# Reading a minibinder interface on a DUF5659 protein

The surface our binder covers is a short helix rich in glutamate, the loop that follows it, and the charged start of the chain nearby. It belongs to a DUF5659 domain-containing protein from the Patescibacteria group.

Target sequence: MKKDKYEKTTNLNLATFLYANEQPIVGINEVSKGQKEFTFINSERLEELIATYKFPELDDENLLVDVHKYEYSRRYLLDRINE

Starting minibinder, 94 residues: SREKREIKRELLVVVRRIAELLRDAPEAARDEFERIQRRVERVARGPASKAEVERIMDALHRFYQRHAPAISKEARELAKELYRALMRLARLLN

The two are predicted to dock like this:
């Protein structure tokens, strides 16, 4: 498959936001010493979430995430990074 | 491809509209966006690499971080739309 089917980020906070919004993650790989890269399956929803995260508006409901879901997602990704 | 041409047309429309909305913005914001506009127009009018498009996306994100409070809501919304269009274009490139 072409790489344009995937979106990648080294930003843990963005990756946590995406994972908490139930986006499929397909890999976590080291891209340089001590830096991990998260790979997601691209979709129209994923693109919207990334843009919303990077261009936030104060009352954008698309930025709302259940705090427990976000905390779980962050712990999950941190555990995967430390494997 | 038809999808690529349609995205490029969208890029030109949106980037020029943002420039119009920034007419009354601080000089720093206008100058920074002018550089982004030239780069967007270049990739919309000719061949471009994925890396080149991604660098424009990064520049647009930094522009937003620096200047969002000083520009109109419509300009902010269009900046998000421009980012999404660039992301779609990057997906079609190598």
């Amino acid at each position: 498959m072409k790489k344009d089917k995937y979106e990648k980020t080294t930003n843990l906070n963005l990756a946590t936001f995406l994972y908490a919004n139930e986006q499929p993650i397909v890999g976590i790989n080291e891209v340089s010493k001590g830096q991990k890269e998260f790979t997601f399956i691209n979709s129209e929803r994923l693109e919207e979430l990334i843009a919303t995260y990077k261009f936030p508006e104060l009352d954008d409901e698309n930025l709302l995430v259940d705090v427990h879901k976000y905390e779980y997602s962050r712990r999950y990704l941190l555990d995967r990074i430390n494997e | 491809s038809r999808e690529k041409r349609e995205i490029k047309r969208e890029l030109l429309v949106v980037v020029r509209r943002i420039a119009e909305l920034l007419r009354d913005a601080p000089e720093a914001a206008r100058d920074e966006f002018e550089r982004i506009q030239r780069r967007v127009e270049r990739v919309a009018r000719g061949p471009a690499s994925k890396a080149e498009v991604e660098r424009i996306m990064d520049a647009l994100h930094r522009f937003y971080q620096r200047h969002a409070p000083a520009i109109s809501k419509e300009a902010r919304e269009l900046a998000k739309e421009l980012y999404r269009a660039l992301m779609r274009l990057a997906r079609l490139l190598n």

All structures and outcomes here are computed predictions, not measurements. Every substitution is in the binder, and each design is compared with the reference, the best design so far.

## 1. K80L

Problem: What happens when K80L puts a hydrocarbon side chain in helix 4?

Solution: Predicted binding is far weaker. Lys80 lies against the target's Ala51 and Phe55, hydrogen-bonds to Thr52 and forms a salt bridge with Asp60. Leucine cannot supply those polar interactions, which may be why the model cannot place this binder reliably.

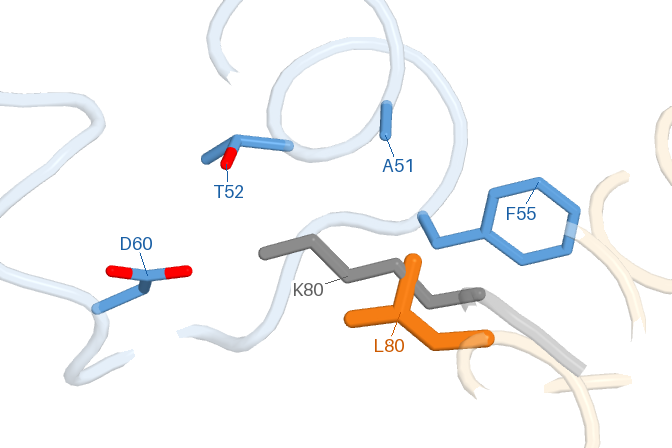
K80L near Ala51, Thr52, Phe55 and Asp60, with the old side chain gray, the new one orange and target residues blue. Here and below, any dashes link polar atoms that lie close in one sampled model; the description keeps to bonds found in a majority of the models.

## 2. K50N

Problem: How does K50N, removing a charge from helix 3, fare?

Solution: It is predicted to be tolerated. Lys50 only grazes the target's Asp4, and asparagine makes no lasting contact, so little seems at stake. The reference stays.

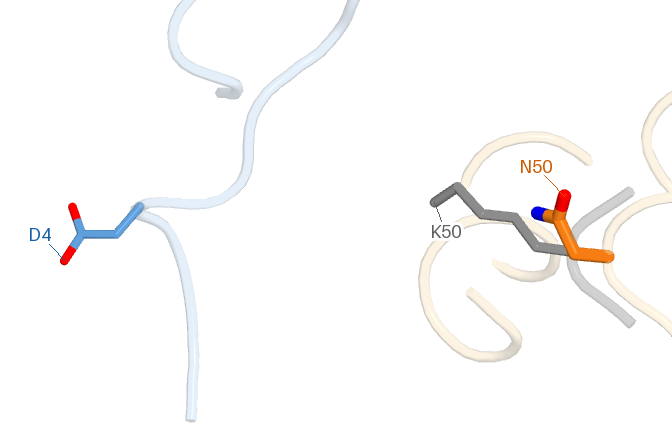
K50N beside target Asp4.

## 3. K80H+R91Y

Problem: What if K80H+R91Y brings two rings into helix 4?

Solution: The design ranks far lower. Lys80 pairs with the target's Asp60 and Arg91 with Glu47; with both replaced, no dependable binding arrangement emerges. Losing lysine could suffice, but we cannot separate the substitutions.

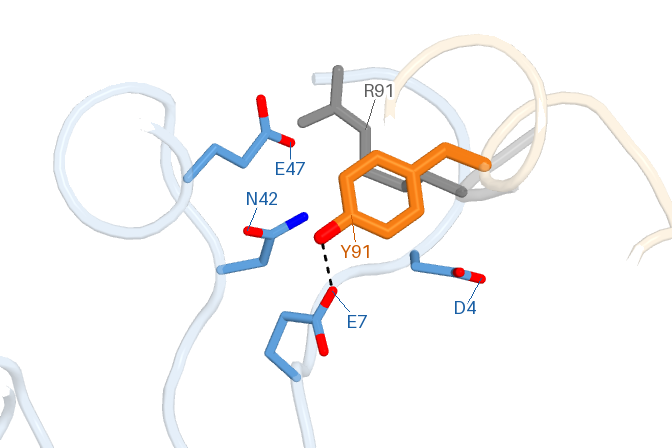
R91Y with target Asp4, Glu7, Asn42 and Glu47.

## 4. R84L

Problem: What does R84L do in the middle of helix 4?

Solution: It is predicted to boost binding and becomes the reference. Arg84 rests on the target's Ala51 without a salt bridge. Leucine also covers Glu47 and Glu48, whose carbon stems offer nonpolar surface, so a compact hydrophobe may fit better. Elsewhere, binder Lys73 and Lys80 gain salt bridges to Glu57 and Glu48, respectively.

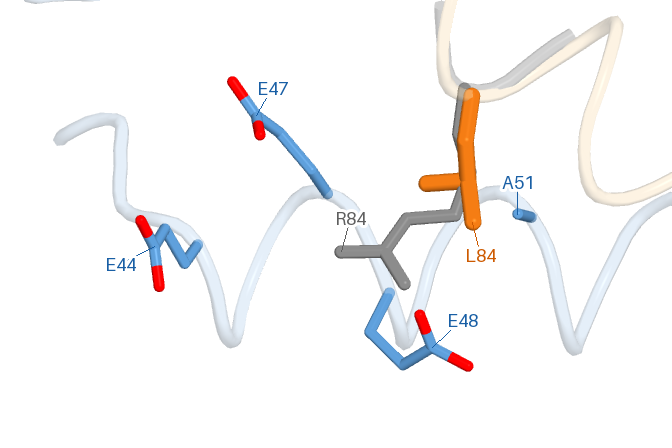
R84L with target Glu44, Glu47, Glu48 and Ala51.

## 5. L92Y

Problem: How does L92Y, near the binder's end, compare?

Solution: It is expected to help, and we carry it forward. Leu92 hardly reaches the target's Met1, whereas tyrosine settles against Lys3. Binder Arg91 also gains contact with Lys3 and hydrogen bonds to the Asp4 backbone, though Lys73 loses Glu57. The ring plausibly helps secure the start of the target chain.

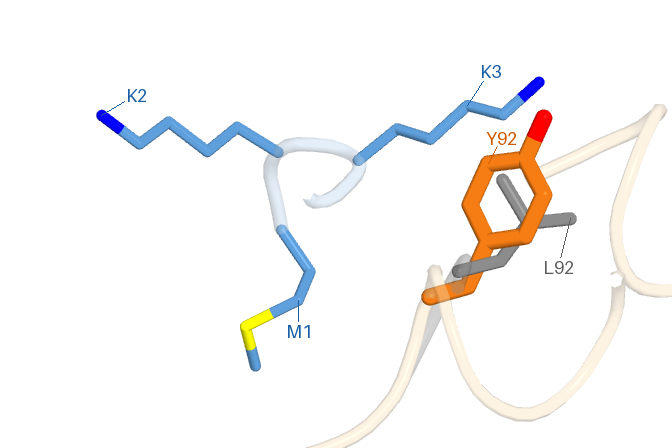
L92Y with target Met1, Lys2 and Lys3.

## 6. K80E

Problem: What follows when K80E reverses a charge?

Solution: It is predicted to be severely damaging. Glutamate still touches the target's Ala51 and Phe55 and hydrogen-bonds to Thr52, but forfeits the salt bridges to Glu48 and Asp60 and puts negative charge beside Asp60. Binder Arg91 also loses its bonds to Asp4. Together with K80L, this suggests that positive charge matters here.

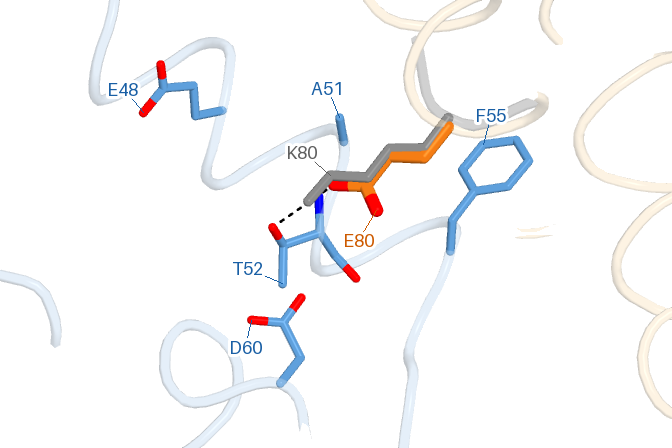
K80E with target Glu48, Ala51, Thr52, Phe55 and Asp60.

## 7. M87L

Problem: Does M87L, exchanging one hydrophobe for another, matter?

Solution: It is expected to hurt. Met87 spans the target's Glu47 and Ile50, while leucine here reaches only Glu47. Binder Arg91 also lets go of Lys3 and Asp4, so the cost may come partly from disturbing this neighbor.

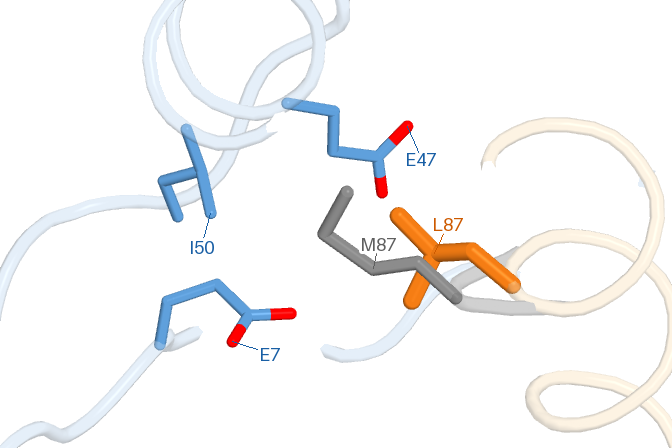
M87L with target Glu7, Glu47 and Ile50.

## 8. L84I

Problem: What does L84I change by moving a side-chain branch?

Solution: The ranking is about level, and leucine stays. Isoleucine keeps only the target's Ala51, while binder Met87 picks up Glu7 and Arg88 picks up Glu47. Those contacts may compensate, or covering Ala51 with a hydrophobe may be what counts.

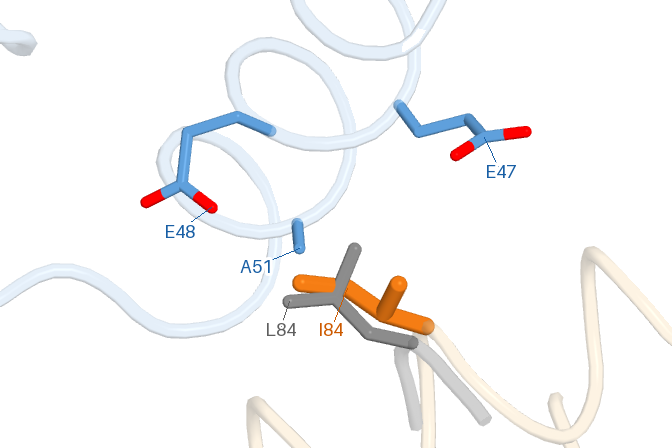
L84I with target Glu47, Glu48 and Ala51.

## 9. Y64L+L84E

Problem: How does Y64L+L84E, altering helices 3 and 4, perform?

Solution: It is predicted to diminish binding sharply, and the binder's placement becomes uncertain. Tyr64 normally lies on the target's Phe55 and Pro56, hydrogen-bonding to Glu57 and the Pro56 backbone. Leucine lacks that ring, and Glu84 would face the acidic Glu47 and Glu48. Either substitution could be responsible.

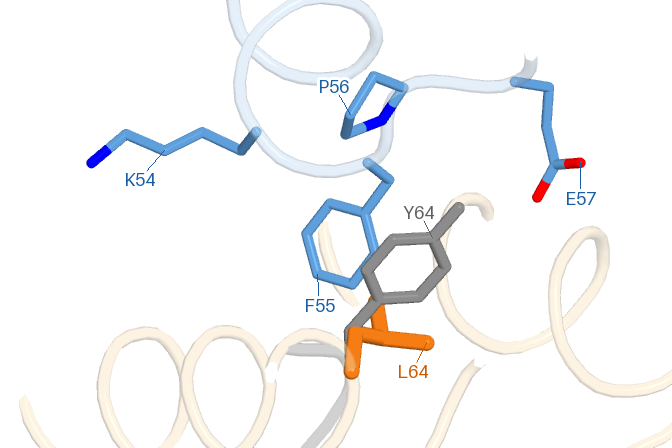
Y64L, laid onto the earlier design's pose, with target Lys54, Phe55, Pro56 and Glu57.

## 10. Y92F

Problem: What is the effect of removing a hydroxyl with Y92F?

Solution: Predicted binding is essentially unchanged. Phenylalanine leans on the target's Lys3 just as tyrosine does, suggesting that the ring does the work. The reference keeps tyrosine.

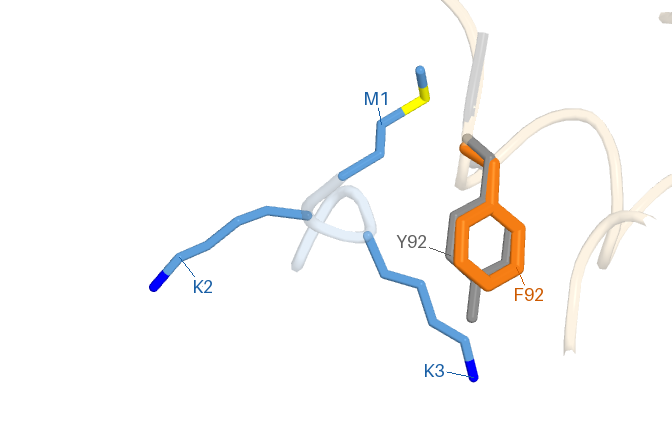
Y92F with target Met1, Lys2 and Lys3.

## 11. R76M

Problem: Where does R76M, in helix 4, rank?

Solution: It ranks lower. Arg76 lies along the target's Glu57 and forms a salt bridge with it; neutral methionine merely brushes it. Binder Lys73 also loses Asp59, and Lys80 and Leu84 lose Glu48. This acidic loop appears to favor a positive partner.

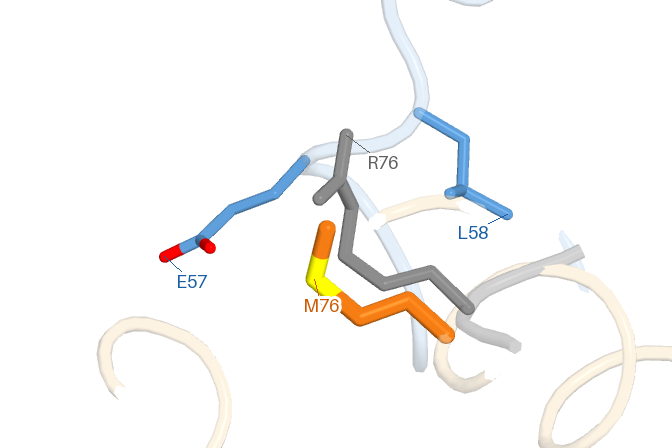
R76M with target Glu57 and Leu58.

## 12. A79W+K80A

Problem: What if A79W+K80A enlarges one side chain and shrinks the next?

Solution: Predicted binding is much weaker, with no trustworthy model of the complex. Ala79 sits against the target's Phe55, where tryptophan may be too bulky, and Ala80 cannot reach Glu48 or Asp60. Given the earlier Lys80 results, we cannot single out tryptophan.

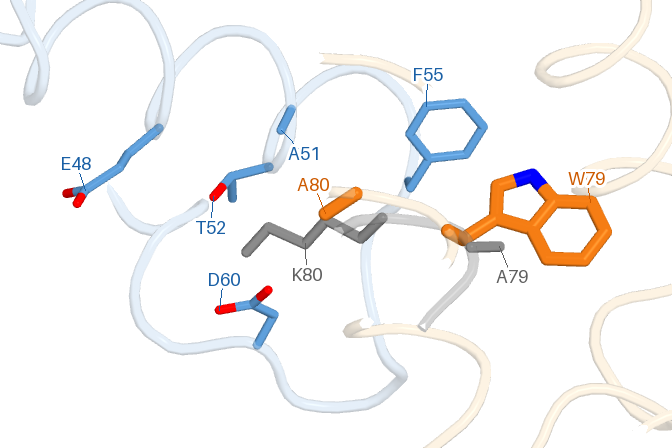
A79W+K80A with target Glu48, Ala51, Thr52, Phe55 and Asp60.

## 13. M87L+R91A

Problem: How does M87L+R91A fare toward the end of helix 4?

Solution: It is predicted to be advantageous and becomes the reference. Leu87 now touches both Glu47 and Ile50 of the target. Ala91 gives up arginine's salt bridges to Glu7 and Glu47 and its hydrogen bond to Asn42, yet keeps the Lys3 contact and the backbone-to-backbone bond with Asp4.

The contacts alone do not explain the gain. Because M87L by itself ranks lower, R91A seems to matter, perhaps by letting the surfaces settle together, but it is never tested alone.

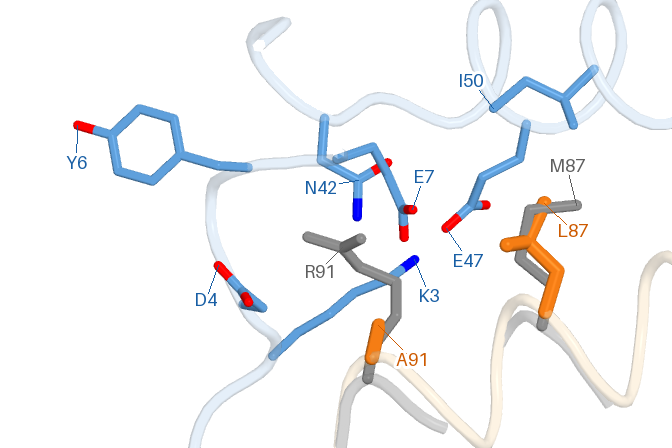
M87L+R91A with target Lys3, Asp4, Tyr6, Glu7, Asn42, Glu47 and Ile50.

## 14. Y64F

Problem: What does Y64F do in helix 3?

Solution: It is predicted to be tolerated, leaving the reference in place. The hydrogen bonds to the target's Pro56 and Glu57 disappear, but the ring still covers Phe55 and Pro56. Packing therefore seems the main contribution.

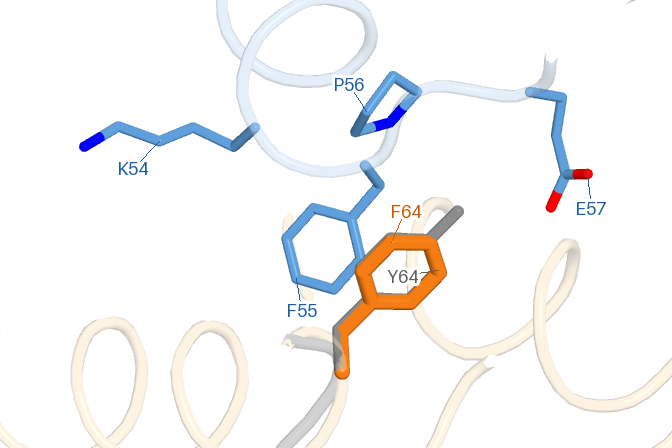
Y64F with target Lys54, Phe55, Pro56 and Glu57.

## 15. V53A+M57F

Problem: What comes of resizing two helix 3 hydrophobes with V53A+M57F?

Solution: The pair is expected to hurt badly. Neither position holds a steady target contact, before or after. Yet binder His61 loses its hydrogen bond to the Lys54 backbone, Ala79 leaves Phe55, and Lys80 stops packing against Thr52. Altered packing within the binder may shift its helices.

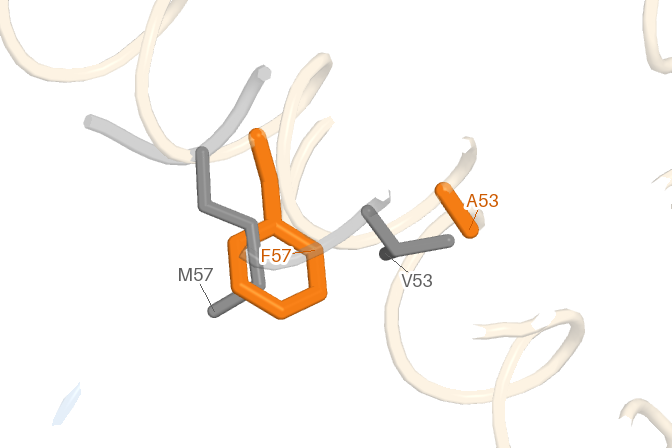
V53A+M57F, with no target residue close enough to draw.

## 16. L60M

Problem: How does a more flexible side chain, L60M, compare in helix 3?

Solution: It ranks about the same. Both residues touch the target's Phe55, so either hydrophobe appears adequate. Leucine stays.

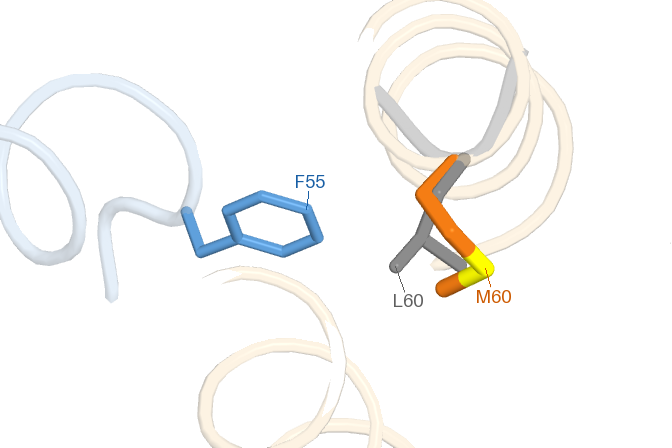
L60M beside target Phe55.

## What this target wants

The best design carries R84L+L92Y+M87L+R91A and ranks far above the start, with a confidently predicted interface.

Final sequence: SREKREIKRELLVVVRRIAELLRDAPEAARDEFERIQRRVERVARGPASKAEVERIMDALHRFYQRHAPAISKEARELAKELYLALLRLAAYLN

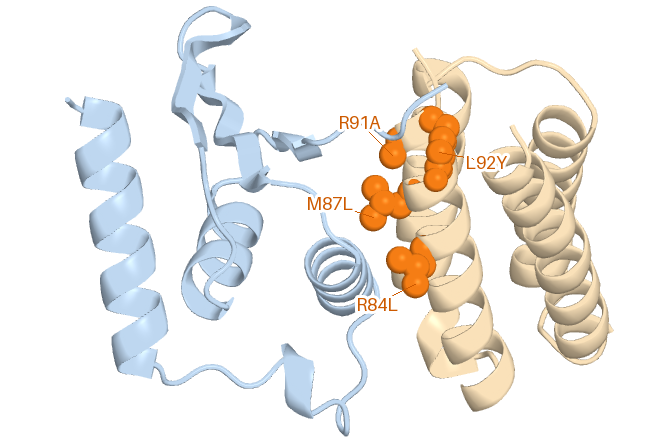
The final complex, with the target pale blue, the binder pale orange and side chains that differ from the start as orange spheres.

The predictions favor nonpolar cover for the target's Phe55: leucine or methionine at binder position 60 and an aromatic ring at 64. Ala79 and Tyr83 complete that cover, though neither is varied alone. Beside it, they favor positive partners for the acidic loop, with Arg76 facing Glu57 and especially Lys80 facing Asp60.

Farther along, they favor leucine or isoleucine at 84 over the target's Ala51, Leu87 together with a small Ala91, and an aromatic ring at 92 against Lys3. They argue against removing the positive charge at 76 or 80, introducing Leu87 while Arg91 remains, and making the paired substitutions at 53 and 57, even though those positions lie away from the interface.